# Mutating a nanobody against a Veillonella mannose-6-phosphate isomerase domain protein

Target sequence: MIELKTSSVKINEIVERPWGYYRVLEWQKNYVLKHIVISINSKISLQLHLLRNELWYVYSGTGLVTLDDLKFIICPDNIILIPRNHIHRLENISNTPLQILELQEGDYIDENDIIRIDDAYGRV

Starting nanobody: EVQLVESGGGLVQPGGSLRLSCAASGRLFSRLDVAWYRQAPGKGRELVAGIVNRNILVYADSVKGRFTISRDNAKNTLYLQMNSLRPEDTAVYYCAASKLSVIIAALLDENGYDYWGQGTLVTVSS

This is the structural model for those sequences.
Amino acid sequence: MIELKTSSVKINEIVERPWGYYRVLEWQKNYVLKHIVISINSKISLQLHLLRNELWYVYSGTGLVTLDDLKFIICPDNIILIPRNHIHRLENISNTPLQILELQEGDYIDENDIIRIDDAYGRV
Amino acid sequence: EVQLVESGGGLVQPGGSLRLSCAASGRLFSRLDVAWYRQAPGKGRELVAGIVNRNILVYADSVKGRFTISRDNAKNTLYLQMNSLRPEDTAVYYCAASKLSVIIAALLDENGYDYWGQGTLVTVSS
Repeated sequence: MIELKTSSVKINEIVERPWGYYRVLEWQKNYVLKHIVISINSKISLQLHLLRNELWYVYSGTGLVTLDDLKFIICPDNIILIPRNHIHRLENISNTPLQILELQEGDYIDENDIIRIDDAYGRV
Repeated sequence: EVQLVESGGGLVQPGGSLRLSCAASGRLFSRLDVAWYRQAPGKGRELVAGIVNRNILVYADSVKGRFTISRDNAKNTLYLQMNSLRPEDTAVYYCAASKLSVIIAALLDENGYDYWGQGTLVTVSS
């Protein structure tokens, strides 16, 4: 067995989402590199991950980050760490697509490692 | 090593303004995560505002809209413009700095900063 990638993910294949799209640029046992594009007026749901850290490099656009109780703006050349077990959301607040490179890192990377808190306005 | 010296504190009436300054030596502020903290009598030290990850601005909720953090790289000086001051803003204000970090949450904890000034007292009272 040589291939360690999941059967649902192909390198460079565009995966459409309601907020935009992403593609996997590299997948290894302990890390995944993604290119994420968030459309204008769109945001990734409020969520957390149990098994992975995420490092975000902002390539273009301007984003509003929620990280636990913190909110702050990120722009090109910012590099921030989203630690596992921390609630986060990324919202595009610019008038162009928000593009990031996301490096996921952990002992085991699983596409299903996501807990969505989409009703974040009501606090669950 | 970095040495930080605050100035600009004093006595001011409620509704007034002050501008705090922090002069740095040893390293350029443009290459550090920098913040203002304050400590009121009998309380712990709390974050007021920061410039982290080179240009990410962070403010405590209690000061948003009233305080503005900025820095002048040519003068290697960090500023805190404090407007609409209230009695609860009375505290010793500290300038803090550390090496750049990608872990934003760690820079909201005072333990994330390596270098500290001696503080400047701001008293807001009639």

The target is a mannose-6-phosphate isomerase type II C-terminal domain-containing protein from Veillonella. The site considered here lies between target L67 and H86, mostly on strands, with D68, D69, P83 and H86 in loops. Numbering is sequential along each chain and follows no antibody scheme.

Nothing here is measured: all structures and outcomes are computed predictions. Each step mutates the reference, meaning the best binder so far, and is compared with it. The first reference is the starting nanobody, which has no reliable predicted position on the target.

## Step 1: A106Y

Q: How does A106Y look for binding?

A: Poor; predicted binding deteriorates. This CDR3 mutation replaces a methyl group with a large aromatic side chain, but neither version docks convincingly, so contacts cannot explain the decline. The reference stays.

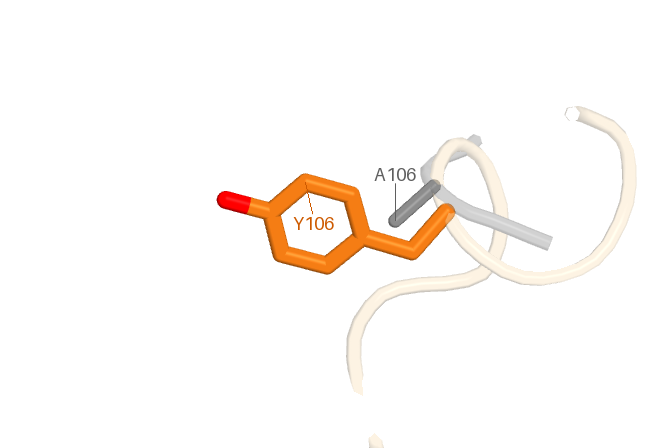
A106Y, with the old side chain gray and the new one orange; target residues, blue in close-ups, are too distant to appear. Dashes in these pictures mark polar contacts in a single prediction; only those that persist from model to model count as bonds in the text.

## Step 2: V102L

Q: If you tried V102L, what outcome would you anticipate?

A: A predicted decline. Leucine keeps this CDR3 position hydrophobic and lengthens it, but the binder's placement remains uncertain, as does the cause. V102 is kept.

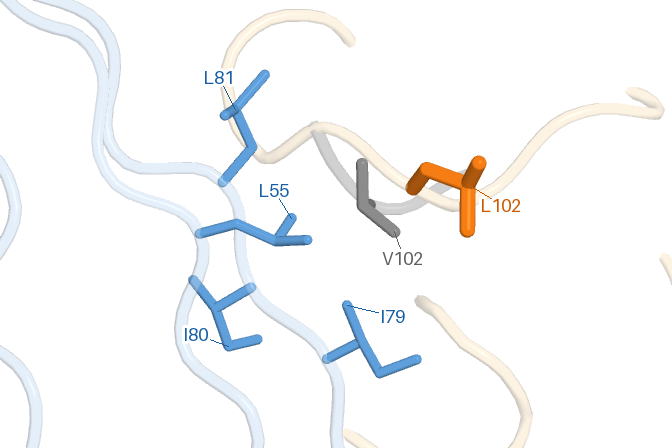
V102L with target L55, I79, I80 and L81.

## Step 3: N53G

Q: Rate N53G: helps, hurts, or neutral?

A: It hurts, in the prediction. Glycine removes a hydrogen-bonding amide from CDR2 and frees the backbone. Either could matter, though there is no trustworthy complex to inspect. N53 is kept.

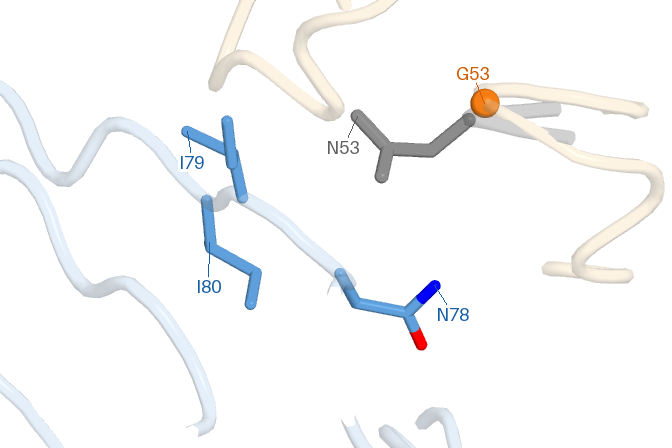
N53G with target N78, I79 and I80.

## Step 4: N53I + I103E

Q: So if I introduce N53I + I103E, does binding go down?

A: Yes, it is predicted to drop. CDR2 loses a polar group while CDR3 trades a hydrophobic side chain for an acid. The docking stays unresolved, neither mutation can be singled out, and both are discarded.

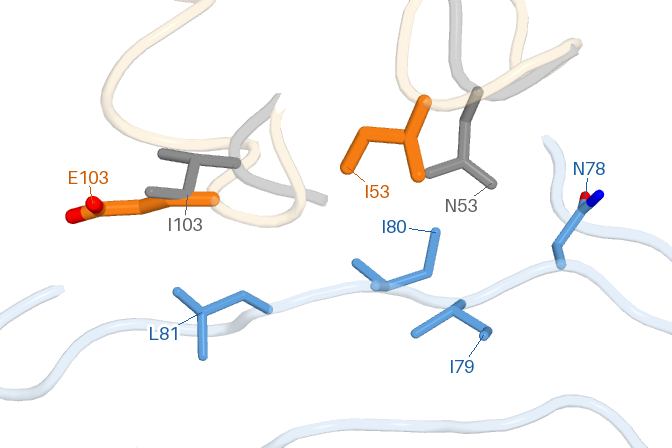
N53I + I103E with target N78, I79, I80 and L81.

## Step 5: N53G + V102I

Q: With N53G + V102I, is binding tightened or loosened?

A: Loosened, by the look of the prediction. Adding a slightly larger branched residue in CDR3 does not rescue the CDR2 glycine, and no dependable contacts emerge. The reference stands.

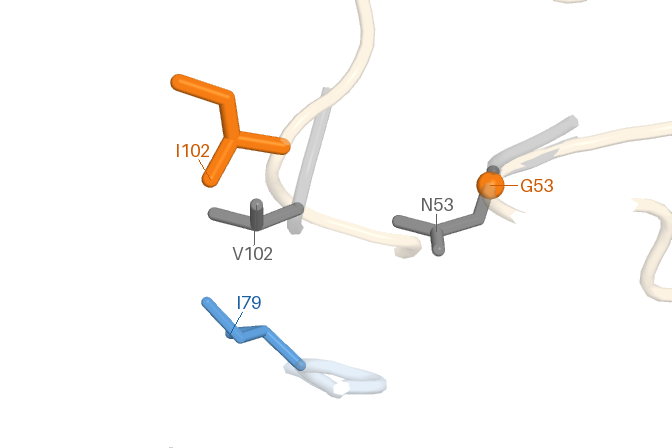
N53G + V102I with target I79, the old binder laid onto the new pose.

## Step 6: V102N

Q: Would ordering V102N give me a better binder than I have now?

A: No, a worse one is expected. A polar amide fares poorly here, as the larger leucine does, again without a settled complex to show why. Valine stays.

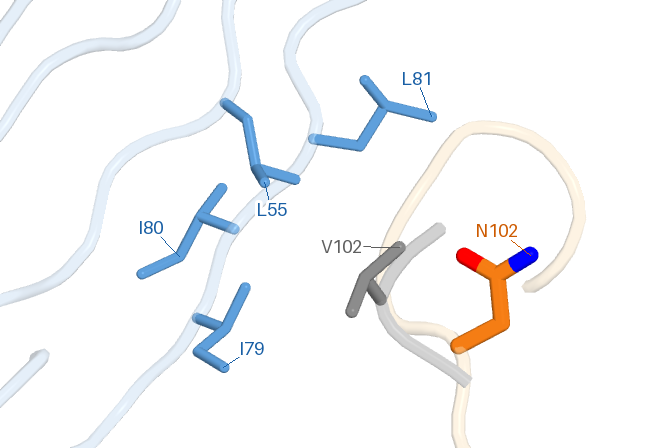
V102N with target L55, I79, I80 and L81.

## Step 7: R54K + L57Y

Q: How does R54K + L57Y look for binding?

A: Poor; modelled binding weakens. CDR2 keeps its positive charge and gains an aromatic ring, yet the binder still finds no clear position, leaving the loss unexplained. Neither mutation is kept.

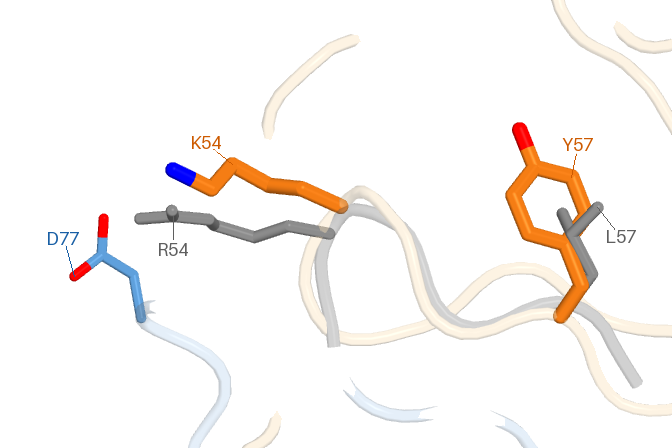
R54K + L57Y with target D77.

## Step 8: L108R

Q: If you tried L108R, what would you anticipate?

A: A predicted improvement. The binder now docks with confidence, and R108 in CDR3 forms a salt bridge with target D69. Leucine cannot pair with that loop's carboxylate, so the new charge plausibly anchors the binder. This becomes the reference.

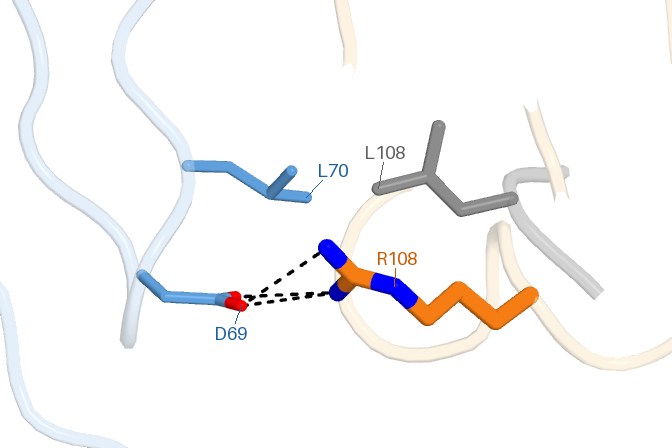
L108R with target D69 and L70.

## Step 9: A106Y

Q: Rate A106Y on this reference: helps, hurts, or neutral?

A: It helps predicted binding and is carried forward. Alanine makes no lasting contact, whereas tyrosine rests against target P83 and H86, whose rings suit an aromatic partner. The same mutation loses in step 1, which suggests that it pays only once R108 positions CDR3.

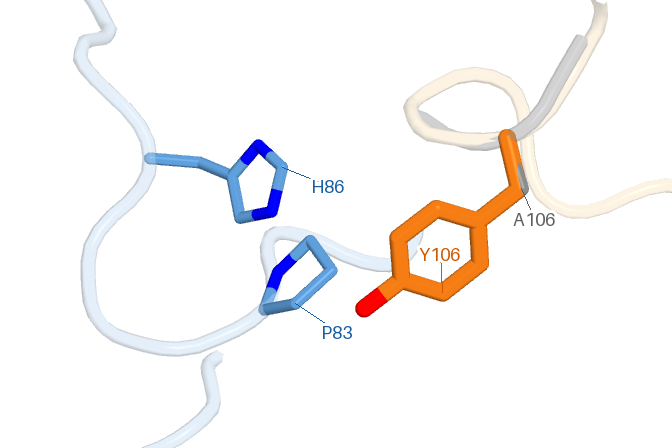
A106Y with target P83 and H86.

## Step 10: I56A + L57F

Q: If I introduce I56A + L57F, does binding go down?

A: Yes, predicted binding drops sharply. In the reference's CDR2, I56 nestles against target F72, N78 and I80, while L57 only grazes F72. The variant loses its defined placement. Shrinking I56 over that largely hydrophobic patch is the likelier cause, though L57F may contribute. Both are discarded.

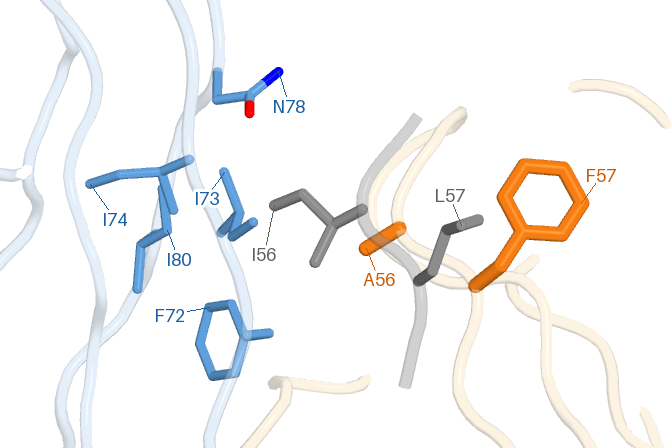
I56A + L57F with target F72, I73, I74, N78 and I80.

## Step 11: N55L + R108K

Q: With N55L + R108K, is binding tightened or loosened?

A: Greatly loosened, as modelled, and the docking becomes unreliable. Beforehand, N55 in CDR2 hydrogen-bonds to target N78, and binder R108 pairs with target D69 and leans on L70. Leucine's side chain cannot hydrogen-bond, and lysine keeps the charge but lacks arginine's broad guanidinium group. Either could be responsible; the reference stays.

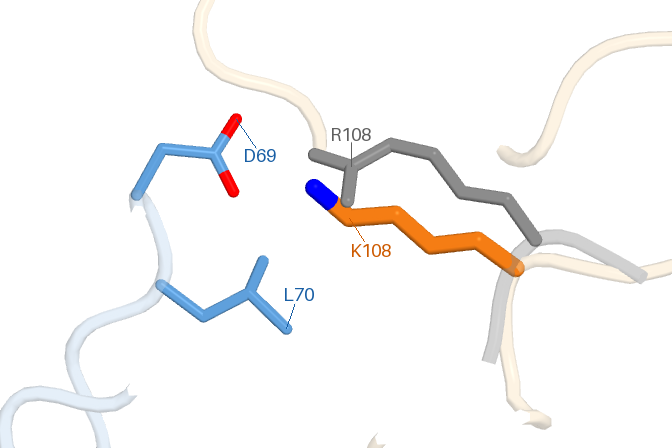
R108K with target D69 and L70, the variant laid onto the earlier design's pose.

## Step 12: G112S

Q: Would ordering G112S give me a better binder?

A: No, a roughly equivalent one is predicted. Neither glycine nor serine at this CDR3 position engages the target consistently, so the added hydroxyl apparently has little to do. G112 is kept.

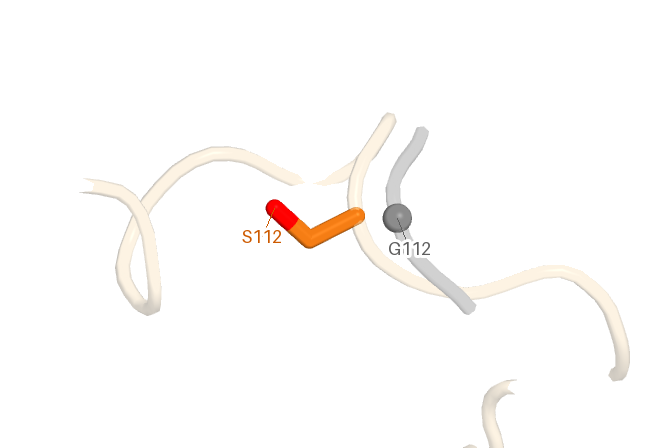
G112S, with no target residue near enough to draw.

## Step 13: S101P + Y113F

Q: How does S101P + Y113F look for binding?

A: Promising: computed binding improves, and both mutations join the reference. Neither CDR3 position holds a target contact before or after. Elsewhere, binder R108 now lies against target D69, while binder N53 loses its backbone hydrogen bond to target N78. Proline may stiffen the loop usefully, but its effect cannot be separated from the removal of tyrosine's hydroxyl.

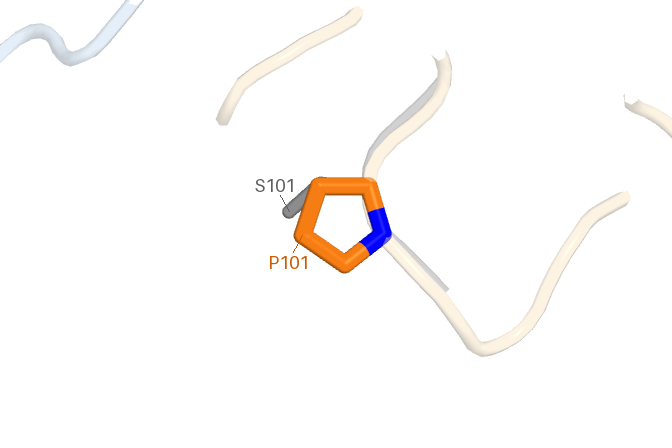
S101P, with no target residue near enough to draw.

## Step 14: N111S

Q: If you tried N111S, what outcome would you expect?

A: Essentially no change in predicted binding. One small polar residue replaces another in CDR3, and neither has a persistent partner on the target. The reference keeps N111.

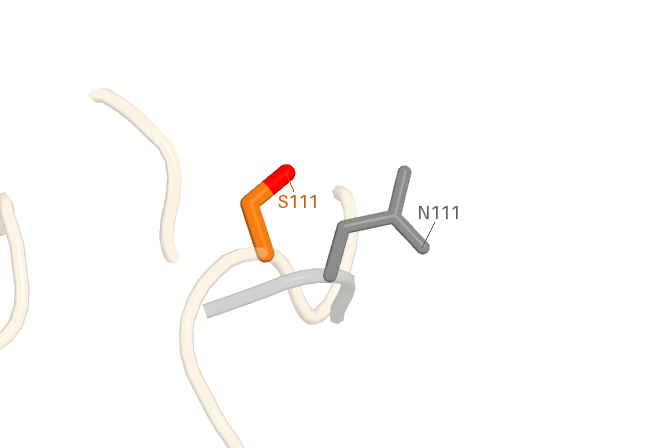
N111S, with no target residue close enough to show.

## Step 15: A105F + R108K

Q: Rate A105F + R108K: helps, hurts, or neutral?

A: It hurts predicted binding badly. In CDR3, F105 meets target L67, P83 and H86 as alanine does, and K108 keeps the salt bridge to target D69, with its packing shifting from D69 to L70. However, binder V58, I104 and Y106 lose their respective contacts with target L70, L67 and P83. The bulky ring may wedge the surfaces apart, although lysine could share the blame. Neither is kept.

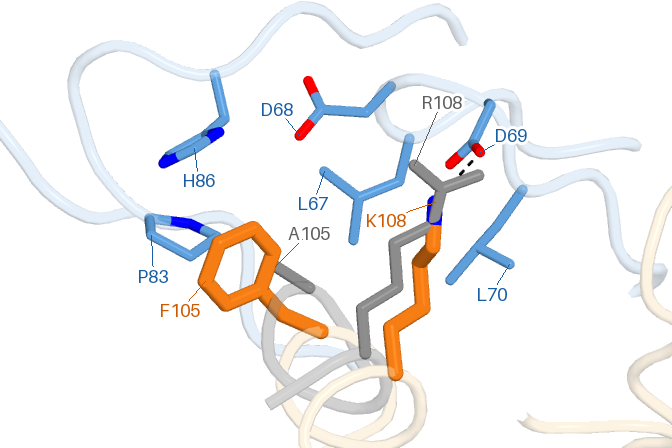
A105F + R108K with target L67, D68, D69, L70, P83 and H86.

## Step 16: I56R + A105R

Q: So if I introduce I56R + A105R, does binding go down?

A: Yes, it falls steeply in the prediction, and no credible docking remains. In the reference, I56 sits on target F72 and N78, and A105 fits against target L67, P83 and H86. Long, charged side chains probably suit these largely nonpolar surfaces poorly, though neither mutation is tested alone. The reference stands.

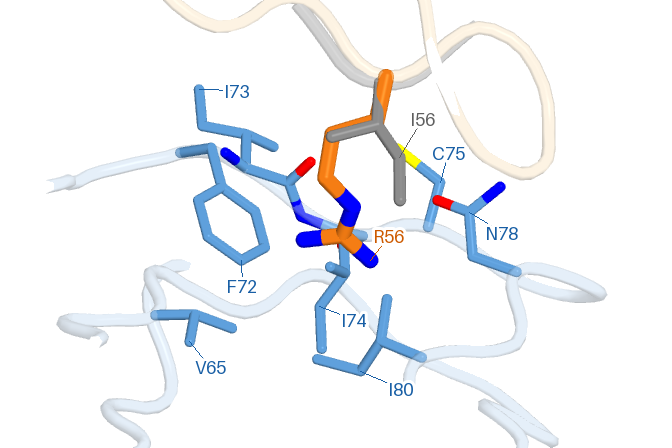
I56R with target F72, I74, N78, I80 and neighbours, the variant laid onto the earlier design's pose.

## Step 17: N53I + Y106V

Q: With N53I + Y106V, is binding tightened or loosened?

A: Much loosened, going by the prediction. Binder N53 hydrogen-bonds to the backbone of target I79, whereas isoleucine merely brushes N78, I79 and I80. Valine at binder position 106 gives up tyrosine's contacts with target P83 and H86. Both losses plausibly matter, and the pair is discarded.

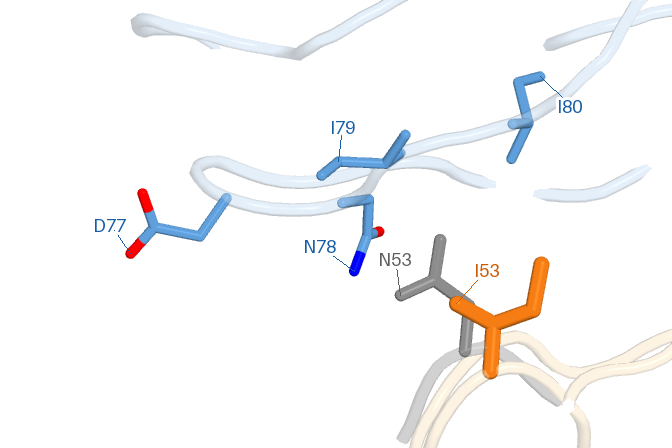
N53I with target D77, N78, I79 and I80.

## Step 18: R54H + L100K

Q: Would ordering R54H + L100K give me a better binder than I have now?

A: Yes, a better one is predicted, and it becomes the reference. R54 in CDR2 only skims target D77, and histidine makes no stable contact; nor does either residue at position 100 in CDR3. Binder N53 regains its backbone hydrogen bond to target N78, but that bond also returns in step 15, so contacts do not clearly explain the gain.

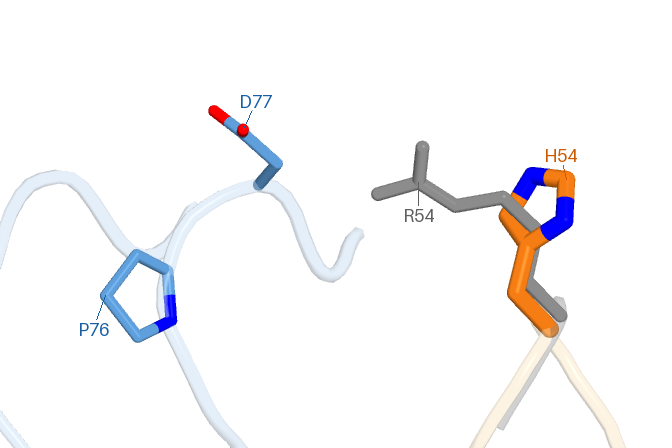
R54H with target P76 and D77.

## R54H + L100K + S101P + A106Y + L108R + Y113F

The best design overall comes from step 18 and carries these mutations. Its predicted binding is far better than the starting nanobody's, and its interface is modelled with confidence.

Final nanobody: EVQLVESGGGLVQPGGSLRLSCAASGRLFSRLDVAWYRQAPGKGRELVAGIVNHNILVYADSVKGRFTISRDNAKNTLYLQMNSLRPEDTAVYYCAASKKPVIIAYLRDENGFDYWGQGTLVTVSS

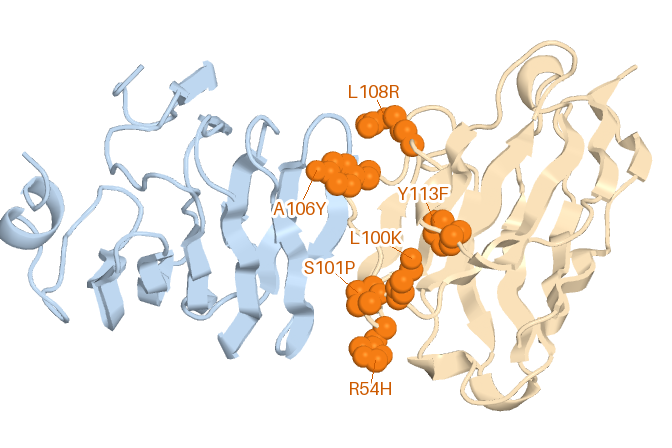
The final complex, with the target pale blue, the binder pale orange and side chains that differ from the start as orange spheres.

## What this target wants from a binder

In CDR3, the predictions favor arginine at 108 to pair with target D69 and, with that in place, tyrosine at 106 against target P83 and H86. Small A105 fits against target L67, P83 and H86, while hydrophobic I103 covers target L81 and I104 meets target L67 and F72.

In CDR2, they favor hydrogen-bonding amides at 53 and 55 for target N78, with N53 also reaching the backbone of target I79. Branched hydrophobic residues complete the interface: I56 on target F72, I74 and N78, and V58 on target L70 and F72.

The predictions disfavor shrinking or charging binder position 56, enlarging 105, shortening 106, charging 103, making 53 or 55 hydrophobic, and putting lysine at 108, although each of these warnings rests on paired mutations. Glycine at 53 and leucine or asparagine at 102 lose individually in the starting nanobody, and serine at 111 or 112 offers no predicted benefit.